# Designing a minibinder for the ribonuclease VapC

A tyrosine stands out from one helix of our target, the ribonuclease VapC from Actinomycetes, presenting an aromatic ring among smaller neighbors. The binder, a 63-residue miniprotein, lays two helices across this region. All structures and binding effects here come from computation rather than measurement.

Target sequence: MGRRAPGGRRDLRARRSADRRVGAGQAPVTATSRILLDTSVVIDMGSVDLGAHASAPAALSTVTIAELSYGLDVDDPVERLARSRRLERALTAFEILPFDVDAARLYGTLASLVRHNGRNPRPRRLDLQIAATAAAHRLPLLTRNPADFVDVVRVVEVIEI

Starting binder: MSKFKYDGFEFNDSEEEAFIYFAMATIAAQKRQGYSPEEIKEAIEAGYEFFKEFVKDKRERNQ

Computed backbone of the complex, before any changes:
């Protein structure tokens, strides 16, 4: 039975919640050790060395799920099987983060940065949407193709691997 | 094969399959994040619009 008082008031119990934490009512800092993989990393997972990030919890954007799912449409049945297995592992081995309203707003900002630098964001729309998912969750983005993100590195930490 | 079209846009069979994976993953992710049923409904509508643009982009690139 949920019995949390539904007070919209400030939490005046800050002194009791986090002992060594300052009593300023500060919420615990969200762990930032997670990383978000772009689609290029997932596709090449068998040959990619994550290096220092090998033990980091990894997440994927639902945009990556759309790309992997779309990639099942191939004529070679052996290749389709390999891609189907890759999609299954992606859905089960990683946290999946949505391209939601917050990510969509950030995508608008990232696209504006690309245009401000004199480039067309449309060819990189999916990459920017993945980067916007990373930004919405304050995660670094790991990629095989850092040049695709050059215009947005001030908003999203981009790591080449 | 049934087509997912309620605004005149038509997916082919493989595009529909990809949309189903995407939509289910999106809904599951939002439920884990505690989104309300109304927010999930909005996410379904936004996800459909996203996926139409995704498909248009892939068709343009022949990918």
């Amino acid at each position: 039975m949920g019995r949390r008082a539904p007070g919209g008031r400030r939490d005046l119990r800050a002194r009791r919640s986090a002992d060594r934490r300052v009593g300023a009512g500060q919420a615990p800092v969200t762990a930032t050790s997670r990383i978000l993989l772009d689609t290029s990393v997932v596709i090449d997972m068998g040959s990619v060395d994550l290096g220092a990030h090998a033990s980091a919890p990894a997440a994927l954007s639902t945009v990556t799920i759309a790309e992997l799912s779309y990639g099942l449409d191939v004529d070679d049945p052996v290749e389709r099987l390999a891609r189907s297995r890759r999609l299954e592992r992606a859905l089960t081995a990683f946290e999946i983060l949505p391209f939601d309203v917050d990510a969509a707003r950030l995508y608008g900002t990232l696209a504006s940065l690309v245009r401000h630098n004199g480039r067309n964001p449309r060819p990189r729309r999916l990459d920017l949407q993945i980067a916007a998912t990373a930004a919405a969750h304050r995660l670094p983005l790991l990629t095989r193709n850092p040049a695709d993100f050059v215009d947005v590195v001030r908003v999203v930490e981009v790591i080449e691997i | 094969m049934s087509k997912f079209k309620y605004d005149g846009f038509e997916f082919n069979d493989s595009e529909e399959e990809a949309f189903i994976y995407f939509a289910m993953a999106t809904i599951a992710a939002q439920k884990r994040q505690g989104y309300s049923p109304e927010e999930i409904k909005e996410a379904i509508e936004a996800g459909y619009e996203f996926f139409k643009e995704f498909v248009k982009d892939k068709r343009e690139r022949n990918q």

The tyrosine is the target's Tyr70. Near it lie a largely nonpolar patch (Val63, Ala66, Phe99 and Leu126) and the positively charged Arg122 and Arg125. In the starting model, the binder's first helix runs from the target's Asp73 to Pro98, while its second covers the patch and reaches the arginines.

Every mutation is in the binder. Each mutant is made from, and compared with, the parent sequence, meaning the best design up to that point.

## 1. Tyr21 to Ile

Tyr21, on the first helix, rests against the target's Ser69 and Leu87. Does changing it to Ile compromise predicted binding?

No, it is an improvement, and Ile21 enters the parent sequence. Isoleucine keeps the same partners, so the contacts alone do not explain the gain. A compact aliphatic side chain may simply fit beside Leu87 better than a long ring with a polar tip.

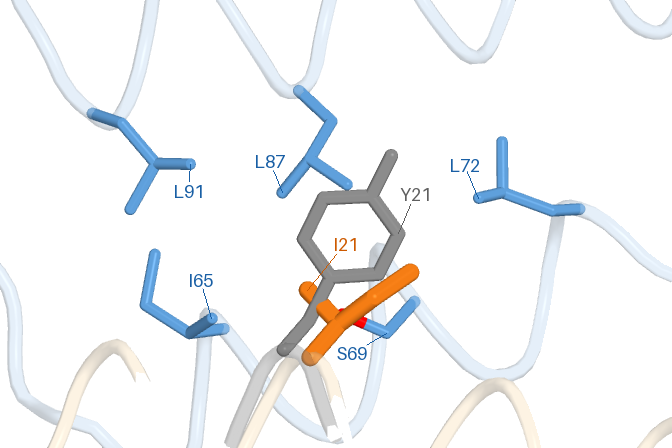
Tyr21 to Ile, with the old side chain in gray, the new one in orange, and target residues including Ser69 and Leu87 in blue. In every panel, a dashed line is a polar contact in that particular model; the discussion ignores those that don't recur across predictions.

## 2. Met24 to Lys

Met24, also on the first helix, has no lasting contact with the target. Is Lys here expected to increase affinity?

Yes, an increase is expected, and Lys24 is carried forward. The lysine makes no steady contact either. If the position faces solvent, a charged side chain may suit it better than a greasy one, but the interface offers no direct explanation.

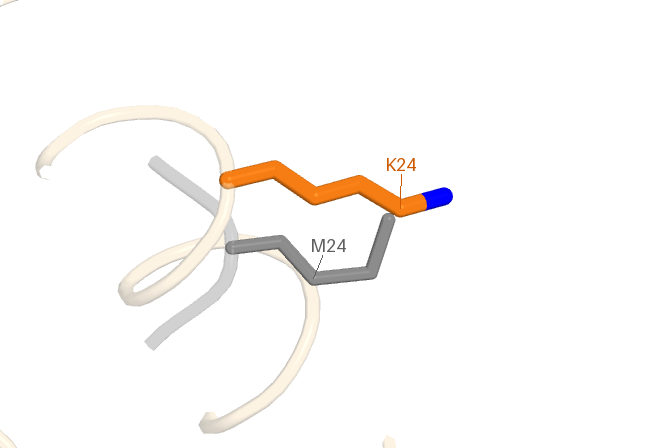
Met24 to Lys, with no target residue near enough to draw.

## 3. Phe54 to Ile

Phe54, on the second helix, lies against the target's Ala66, Glu67, Tyr70 and Leu126. Does the Ile mutant enhance binding in the model?

No, it greatly reduces predicted binding, and Phe54 stays. Isoleucine still touches Tyr70 and Leu126 but loses Ala66 and Glu67. The binder also shifts: its first helix lets go of the target's Ser69 and Asp73 and meets Ile65, Leu72 and Leu91. A short, branched side chain apparently cannot span the space that the flat ring covers.

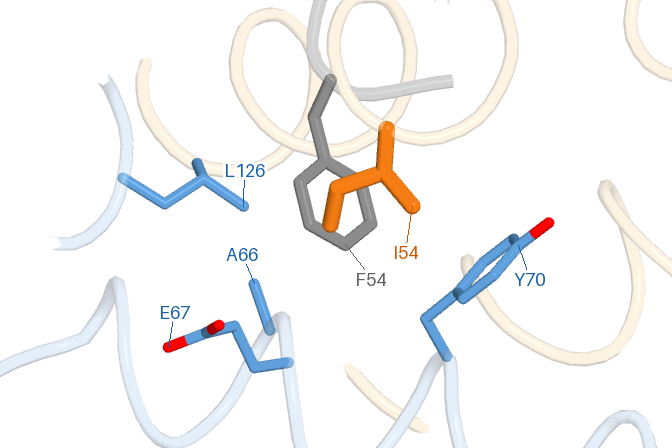
Phe54 to Ile, beside the target's Ala66, Glu67, Tyr70 and Leu126.

## 4. Ala18 to Met

Ala18 sits on the first helix, close against the target's Ser69. Is Met at this position likely to strengthen binding?

No, it probably weakens it, and the mutation is dropped. Methionine reaches the target's Leu72 and Asp73, but the binder moves, with Ser14 losing Asp73 and Ile21 leaving Ser69 and Leu87. The helices seem to approach too closely here for a long side chain, so its new contacts come at the expense of existing ones.

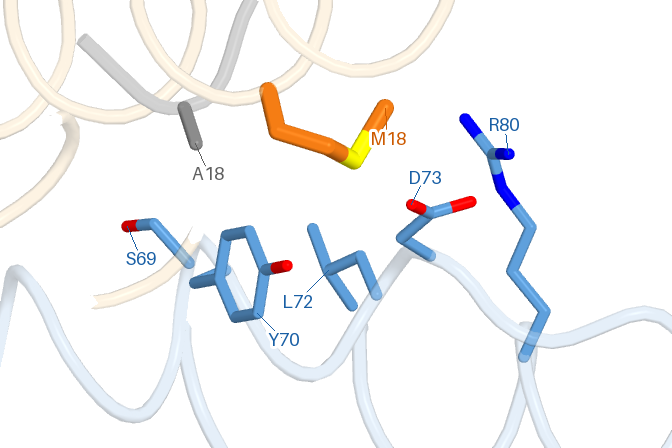
Ala18 to Met, near the target's Ser69, Leu72 and Asp73.

## 5. Arg61 to His

Arg61, near the end of the second helix, forms a hydrogen bond with the backbone of the target's Pro123. Does His confer improved recognition in the prediction?

No, predicted recognition is essentially unaffected, and Arg61 remains. Histidine has no steady partner, while the binder's Arg32 gains a hydrogen bond to the backbone of the target's Ile96. Either the lost bond is worth little, as is common for exposed ones, or the new bond offsets it.

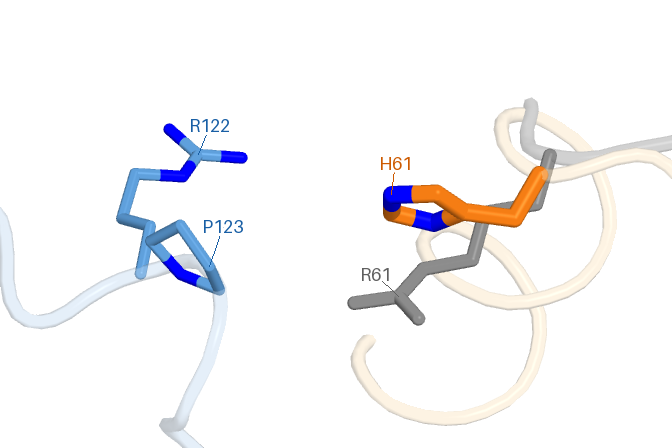
Arg61 to His, near the target's Arg122 and Pro123.

## 6. Phe50 to His

Phe50, on the second helix, nestles among the target's Val63, Ala66, Phe99, Leu126 and Gln129. Does His compromise predicted binding relative to the parent sequence?

Yes, severely, and the mutant is set aside. Histidine retains only Val63 and Gln129, and the first helix slides away from the target's Ser69 and Asp73. Although aromatic, histidine is smaller and more polar than phenylalanine, and both differences probably count against it in this nonpolar pocket.

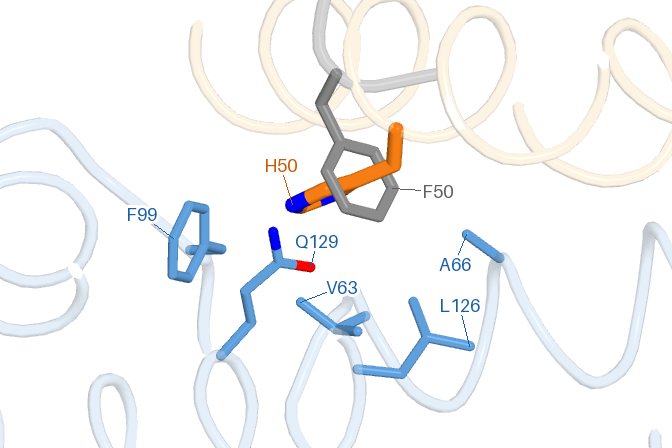
Phe50 to His, among the target's Val63, Ala66, Phe99, Leu126 and Gln129.

## 7. Phe50 to Leu

The same Phe50, with its ring in the pocket around the target's Val63, Phe99 and Leu126, now becomes Leu. Is this expected to increase affinity?

No, a large decrease is expected, so Phe50 is retained. Leucine touches only Val63 and Leu126, and the shifted binder brings its Glu15 near the target's Asp73, a like charge. Since leucine is fully nonpolar, polarity cannot be the whole story at this position. The pocket seems to need the size and shape of the phenyl ring.

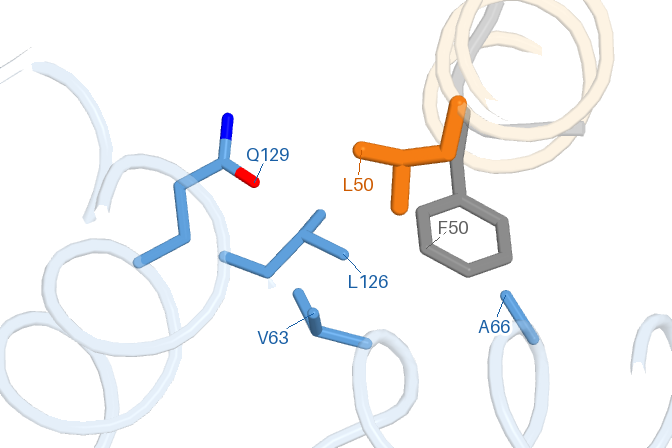
Phe50 to Leu, with the old binder laid onto the new pose beside the target's Val63, Ala66, Leu126 and Gln129.

## 8. Gln30 to Phe

Gln30, late in the first helix, only grazes the target's Pro98 and Asp100. Does the Phe mutant enhance modelled binding?

No, modelled binding is about the same, and the parent sequence stands. The ring settles against both residues, and the binder's Gln33 gains contact with Pro98, but its Phe50 loses the target's Phe99. What is gained along this loop may be given back in the pocket.

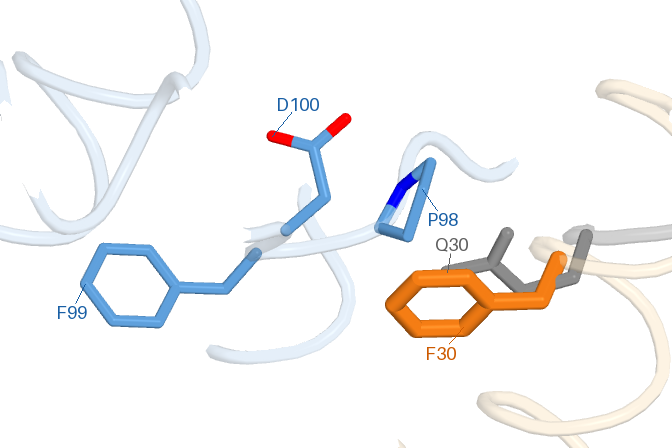
Gln30 to Phe, beside the target's Pro98, Phe99 and Asp100.

## 9. Ala46 to Val

Ala46 lies one turn before Phe50 on the second helix and makes no regular contact with the target. Is Val likely to strengthen binding?

Yes, that is the prediction, and Val46 joins the parent sequence. Valine reaches the target's Asp100 and Val101. The binder's Glu42 also meets Val101, though its Ala29 loses Ile96. The added methyl groups plausibly fill a gap, extending the nonpolar contact surface outward from the pocket.

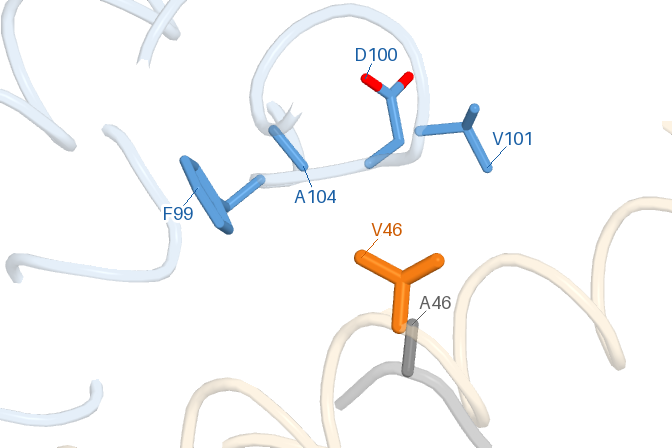
Ala46 to Val, facing the target's Phe99, Asp100, Val101 and Ala104.

## 10. Phe50 to Leu and Asn62 to Asp

Phe50 fills the pocket between the target's Val63, Phe99 and Leu126, while Asn62, at the end of the second helix, hydrogen-bonds to Tyr70. Does changing them to Leu and Asp confer improved recognition?

No, predicted recognition worsens sharply, and neither mutation is kept. Leu50 holds only Val63, Asp62 has no steady partner, and the binder again slips off Ser69 and Asp73. Leu50 alone was very costly in an earlier parent sequence, so it is the likely cause. The separate effect of Asp62 is unknown.

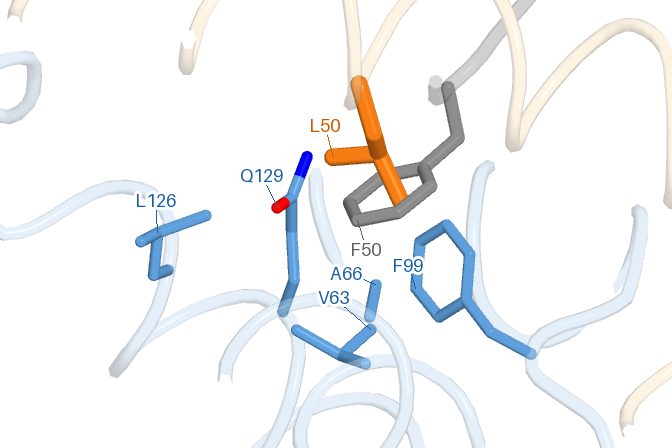
Phe50 to Leu in the double mutant, among the target's Val63, Ala66, Phe99, Leu126 and Gln129.

## 11. Phe19 to Leu

Phe19, on the first helix, has no sustained contact with the target. Does Leu compromise predicted binding?

Yes, by a large margin, and Phe19 stays. Leucine does not engage the target either, and the only contact change is that the binder's Ala29 regains the target's Ile96, which does not explain the loss. One possibility is that the ring supports the binder's own core and holds its helices in position.

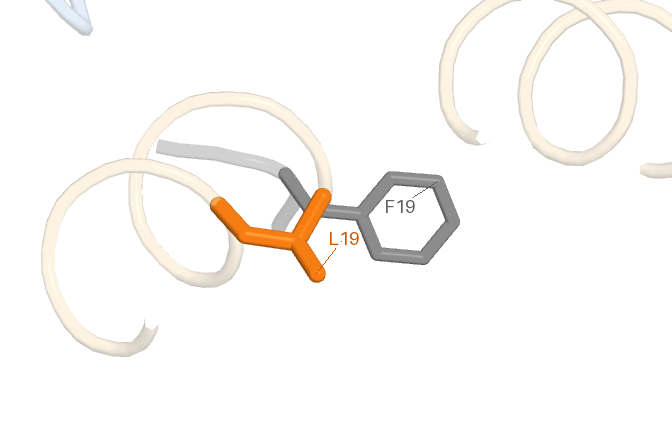
Phe19 to Leu, with no target residue within drawing range.

## 12. Arg32 to Gln

Arg32, toward the end of the first helix, brushes the target's Ile96. Is Gln expected to increase affinity?

No, little change is expected, and the mutation is not adopted. Glutamine has no steady contact. Elsewhere, the binder's Ala29 picks up Ile96 and its Glu42 releases Val101. The arginine's charge and reach appear to add little at this edge.

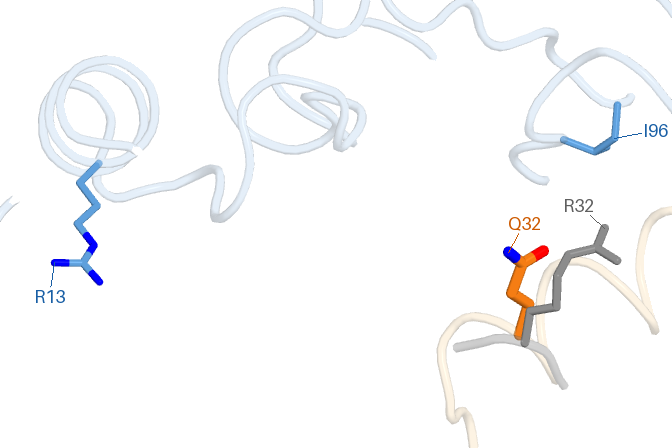
Arg32 to Gln, near the target's Arg13 and Ile96.

## 13. Lys3 to Thr

Lys3 belongs to the binder's first strand and has no regular partner on the target. Does the Thr mutant enhance binding in the model?

No, predicted binding is practically unaltered, so Lys3 remains. Threonine also stays clear of the target. It generally suits strands, but any benefit to the fold does not show in this comparison.

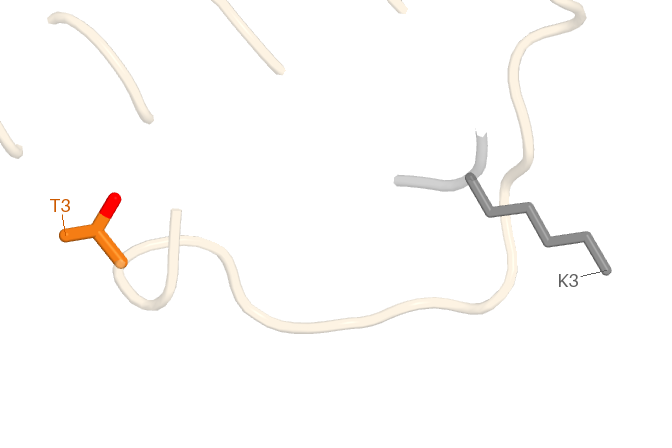
Lys3 to Thr, with the old binder laid onto the new pose and no target residue close enough to show.

## 14. Arg32 to Met and Phe54 to Ala

Arg32 lightly touches the target's Ile96, and Phe54 covers Ala66, Glu67, Tyr70 and Leu126. Is changing them to Met and Ala likely to strengthen binding?

No, it is predicted to weaken it greatly, and both mutations are discarded. The model cannot place this mutant reliably, so its contacts cannot be read. Loss of the ring is the likelier cause, since Ile54 was already very costly and Gln32 was tolerated, but neither of the present mutations is tested alone.

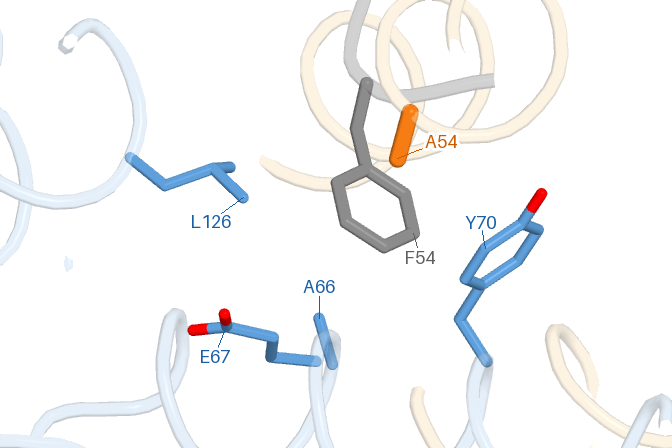
Phe54 to Ala in the double mutant, with the target's Ala66, Glu67, Tyr70 and Leu126.

## 15. Gln30 to Ser and Ala43 to Thr

Gln30, on the first helix, now leans on the target's Pro98, while Ala43, on the second, has no steady contact. Does changing them to Ser and Thr confer improved recognition?

Yes, predicted recognition improves, and both enter the parent sequence. Ser30 only skims Pro98, and Thr43 meets the target's Asp100. The binder's Ala29 gains Ile96 and Leu97 and its Gln33 hydrogen-bonds to Glu95, although its Glu42 loses Val101. Serine may let the first helix settle onto the target's strand while threonine adds contact with the loop, but the credit belongs to the pair.

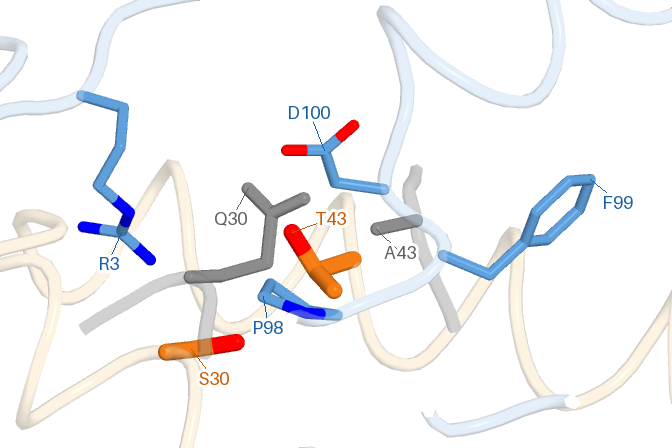
Gln30 to Ser and Ala43 to Thr, around the target's Pro98, Phe99 and Asp100.

## 16. Gln33 to Glu and Asp57 to Leu

Gln33, on the first helix, hydrogen-bonds to the target's Glu95 and touches Pro98. Asp57, on the second, forms salt bridges with Arg122 and Arg125. Does changing them to Glu and Leu compromise predicted binding?

No, the mutant roughly matches the parent sequence, which stays unchanged. Glu33 pairs with the target's Arg34 and touches Leu97, but sits near the like-charged Glu95. Leu57 trades the salt bridges for nonpolar contact with Leu126. Gains and losses may cancel within each position or between them.

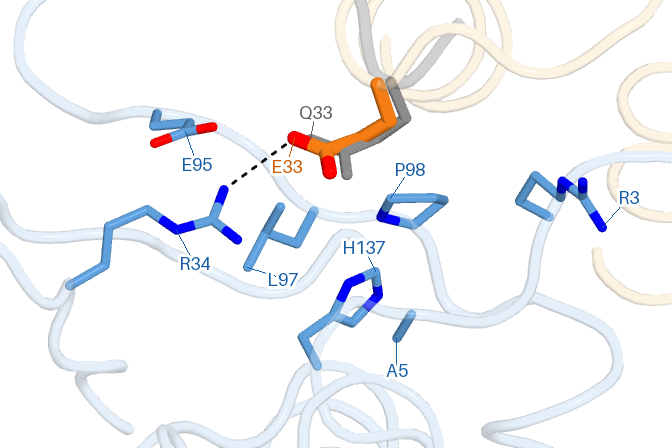
Gln33 to Glu in the double mutant, near the target's Arg34, Glu95, Leu97 and Pro98.

## 17. Thr26 to Leu and Gly34 to Glu

Thr26, on the first helix, makes glancing contact with the target's Thr62. Gly34, in the following loop, has no steady partner. Is changing them to Leu and Glu expected to increase affinity?

No, no real change is expected, and neither is carried forward. Leu26 lies against the target's Thr62 and Pro98, the binder's Ala25 gains Ile65, and Glu34 stays free of the target. The extra packing may be worth little, or losing a flexible loop glycine may offset it.

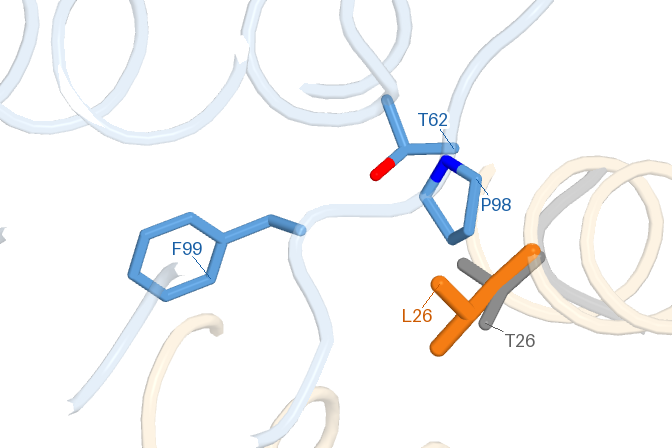
Thr26 to Leu in the double mutant, beside the target's Thr62, Pro98 and Phe99.

## What this target wants from a binder

The best design is the mutant from trial 15, carrying Tyr21 to Ile, Met24 to Lys, Gln30 to Ser, Ala43 to Thr and Ala46 to Val. It is predicted to bind far better than the starting design, with a confidently modelled interface.

Final binder: MSKFKYDGFEFNDSEEEAFIIFAKATIAASKRQGYSPEEIKETIEVGYEFFKEFVKDKRERNQ

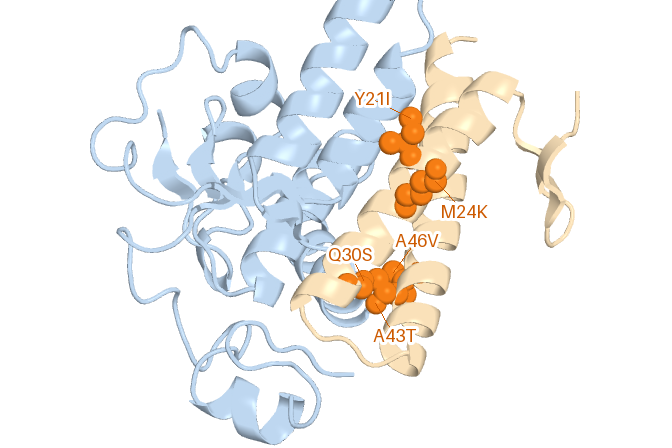
The whole final complex, with the target in pale blue, the binder in pale orange and the side chains that differ from the start as orange spheres.

Above all, the predictions favor two phenyl rings on the binder's second helix: Phe50 in the pocket around the target's Val63, Phe99 and Leu126, and Phe54 beside Tyr70. Every mutant with a smaller residue at either position fares far worse. The binder's Phe22 and Phe51 also cover the target's Ala66, though neither is varied here.

On the first helix, the predictions favor a small residue at 18, against the target's Ser69, and a compact aliphatic one at 21, against Leu87. Along the target's stretch from Glu95 to Val101, they favor modest side chains: Val46, and Ser30 together with Thr43.

Polar contacts line the rim. The binder's Ser14, Gln33 and Tyr35 hydrogen-bond to the target's Asp73, Glu95 and Asp100, respectively, and its Glu53, Asp57 and Glu60 pair with the target's Arg122 or Arg125. The rim looks more forgiving, since mutants at 32, 61, and 33 with 57 change predicted binding little.

The predictions argue against shrinking either central ring, crowding position 18, or adding bulk merely to collect contacts. They also favor Phe19 and Lys24, neither of which steadily touches the target, so a position outside the interface should not be assumed free to change.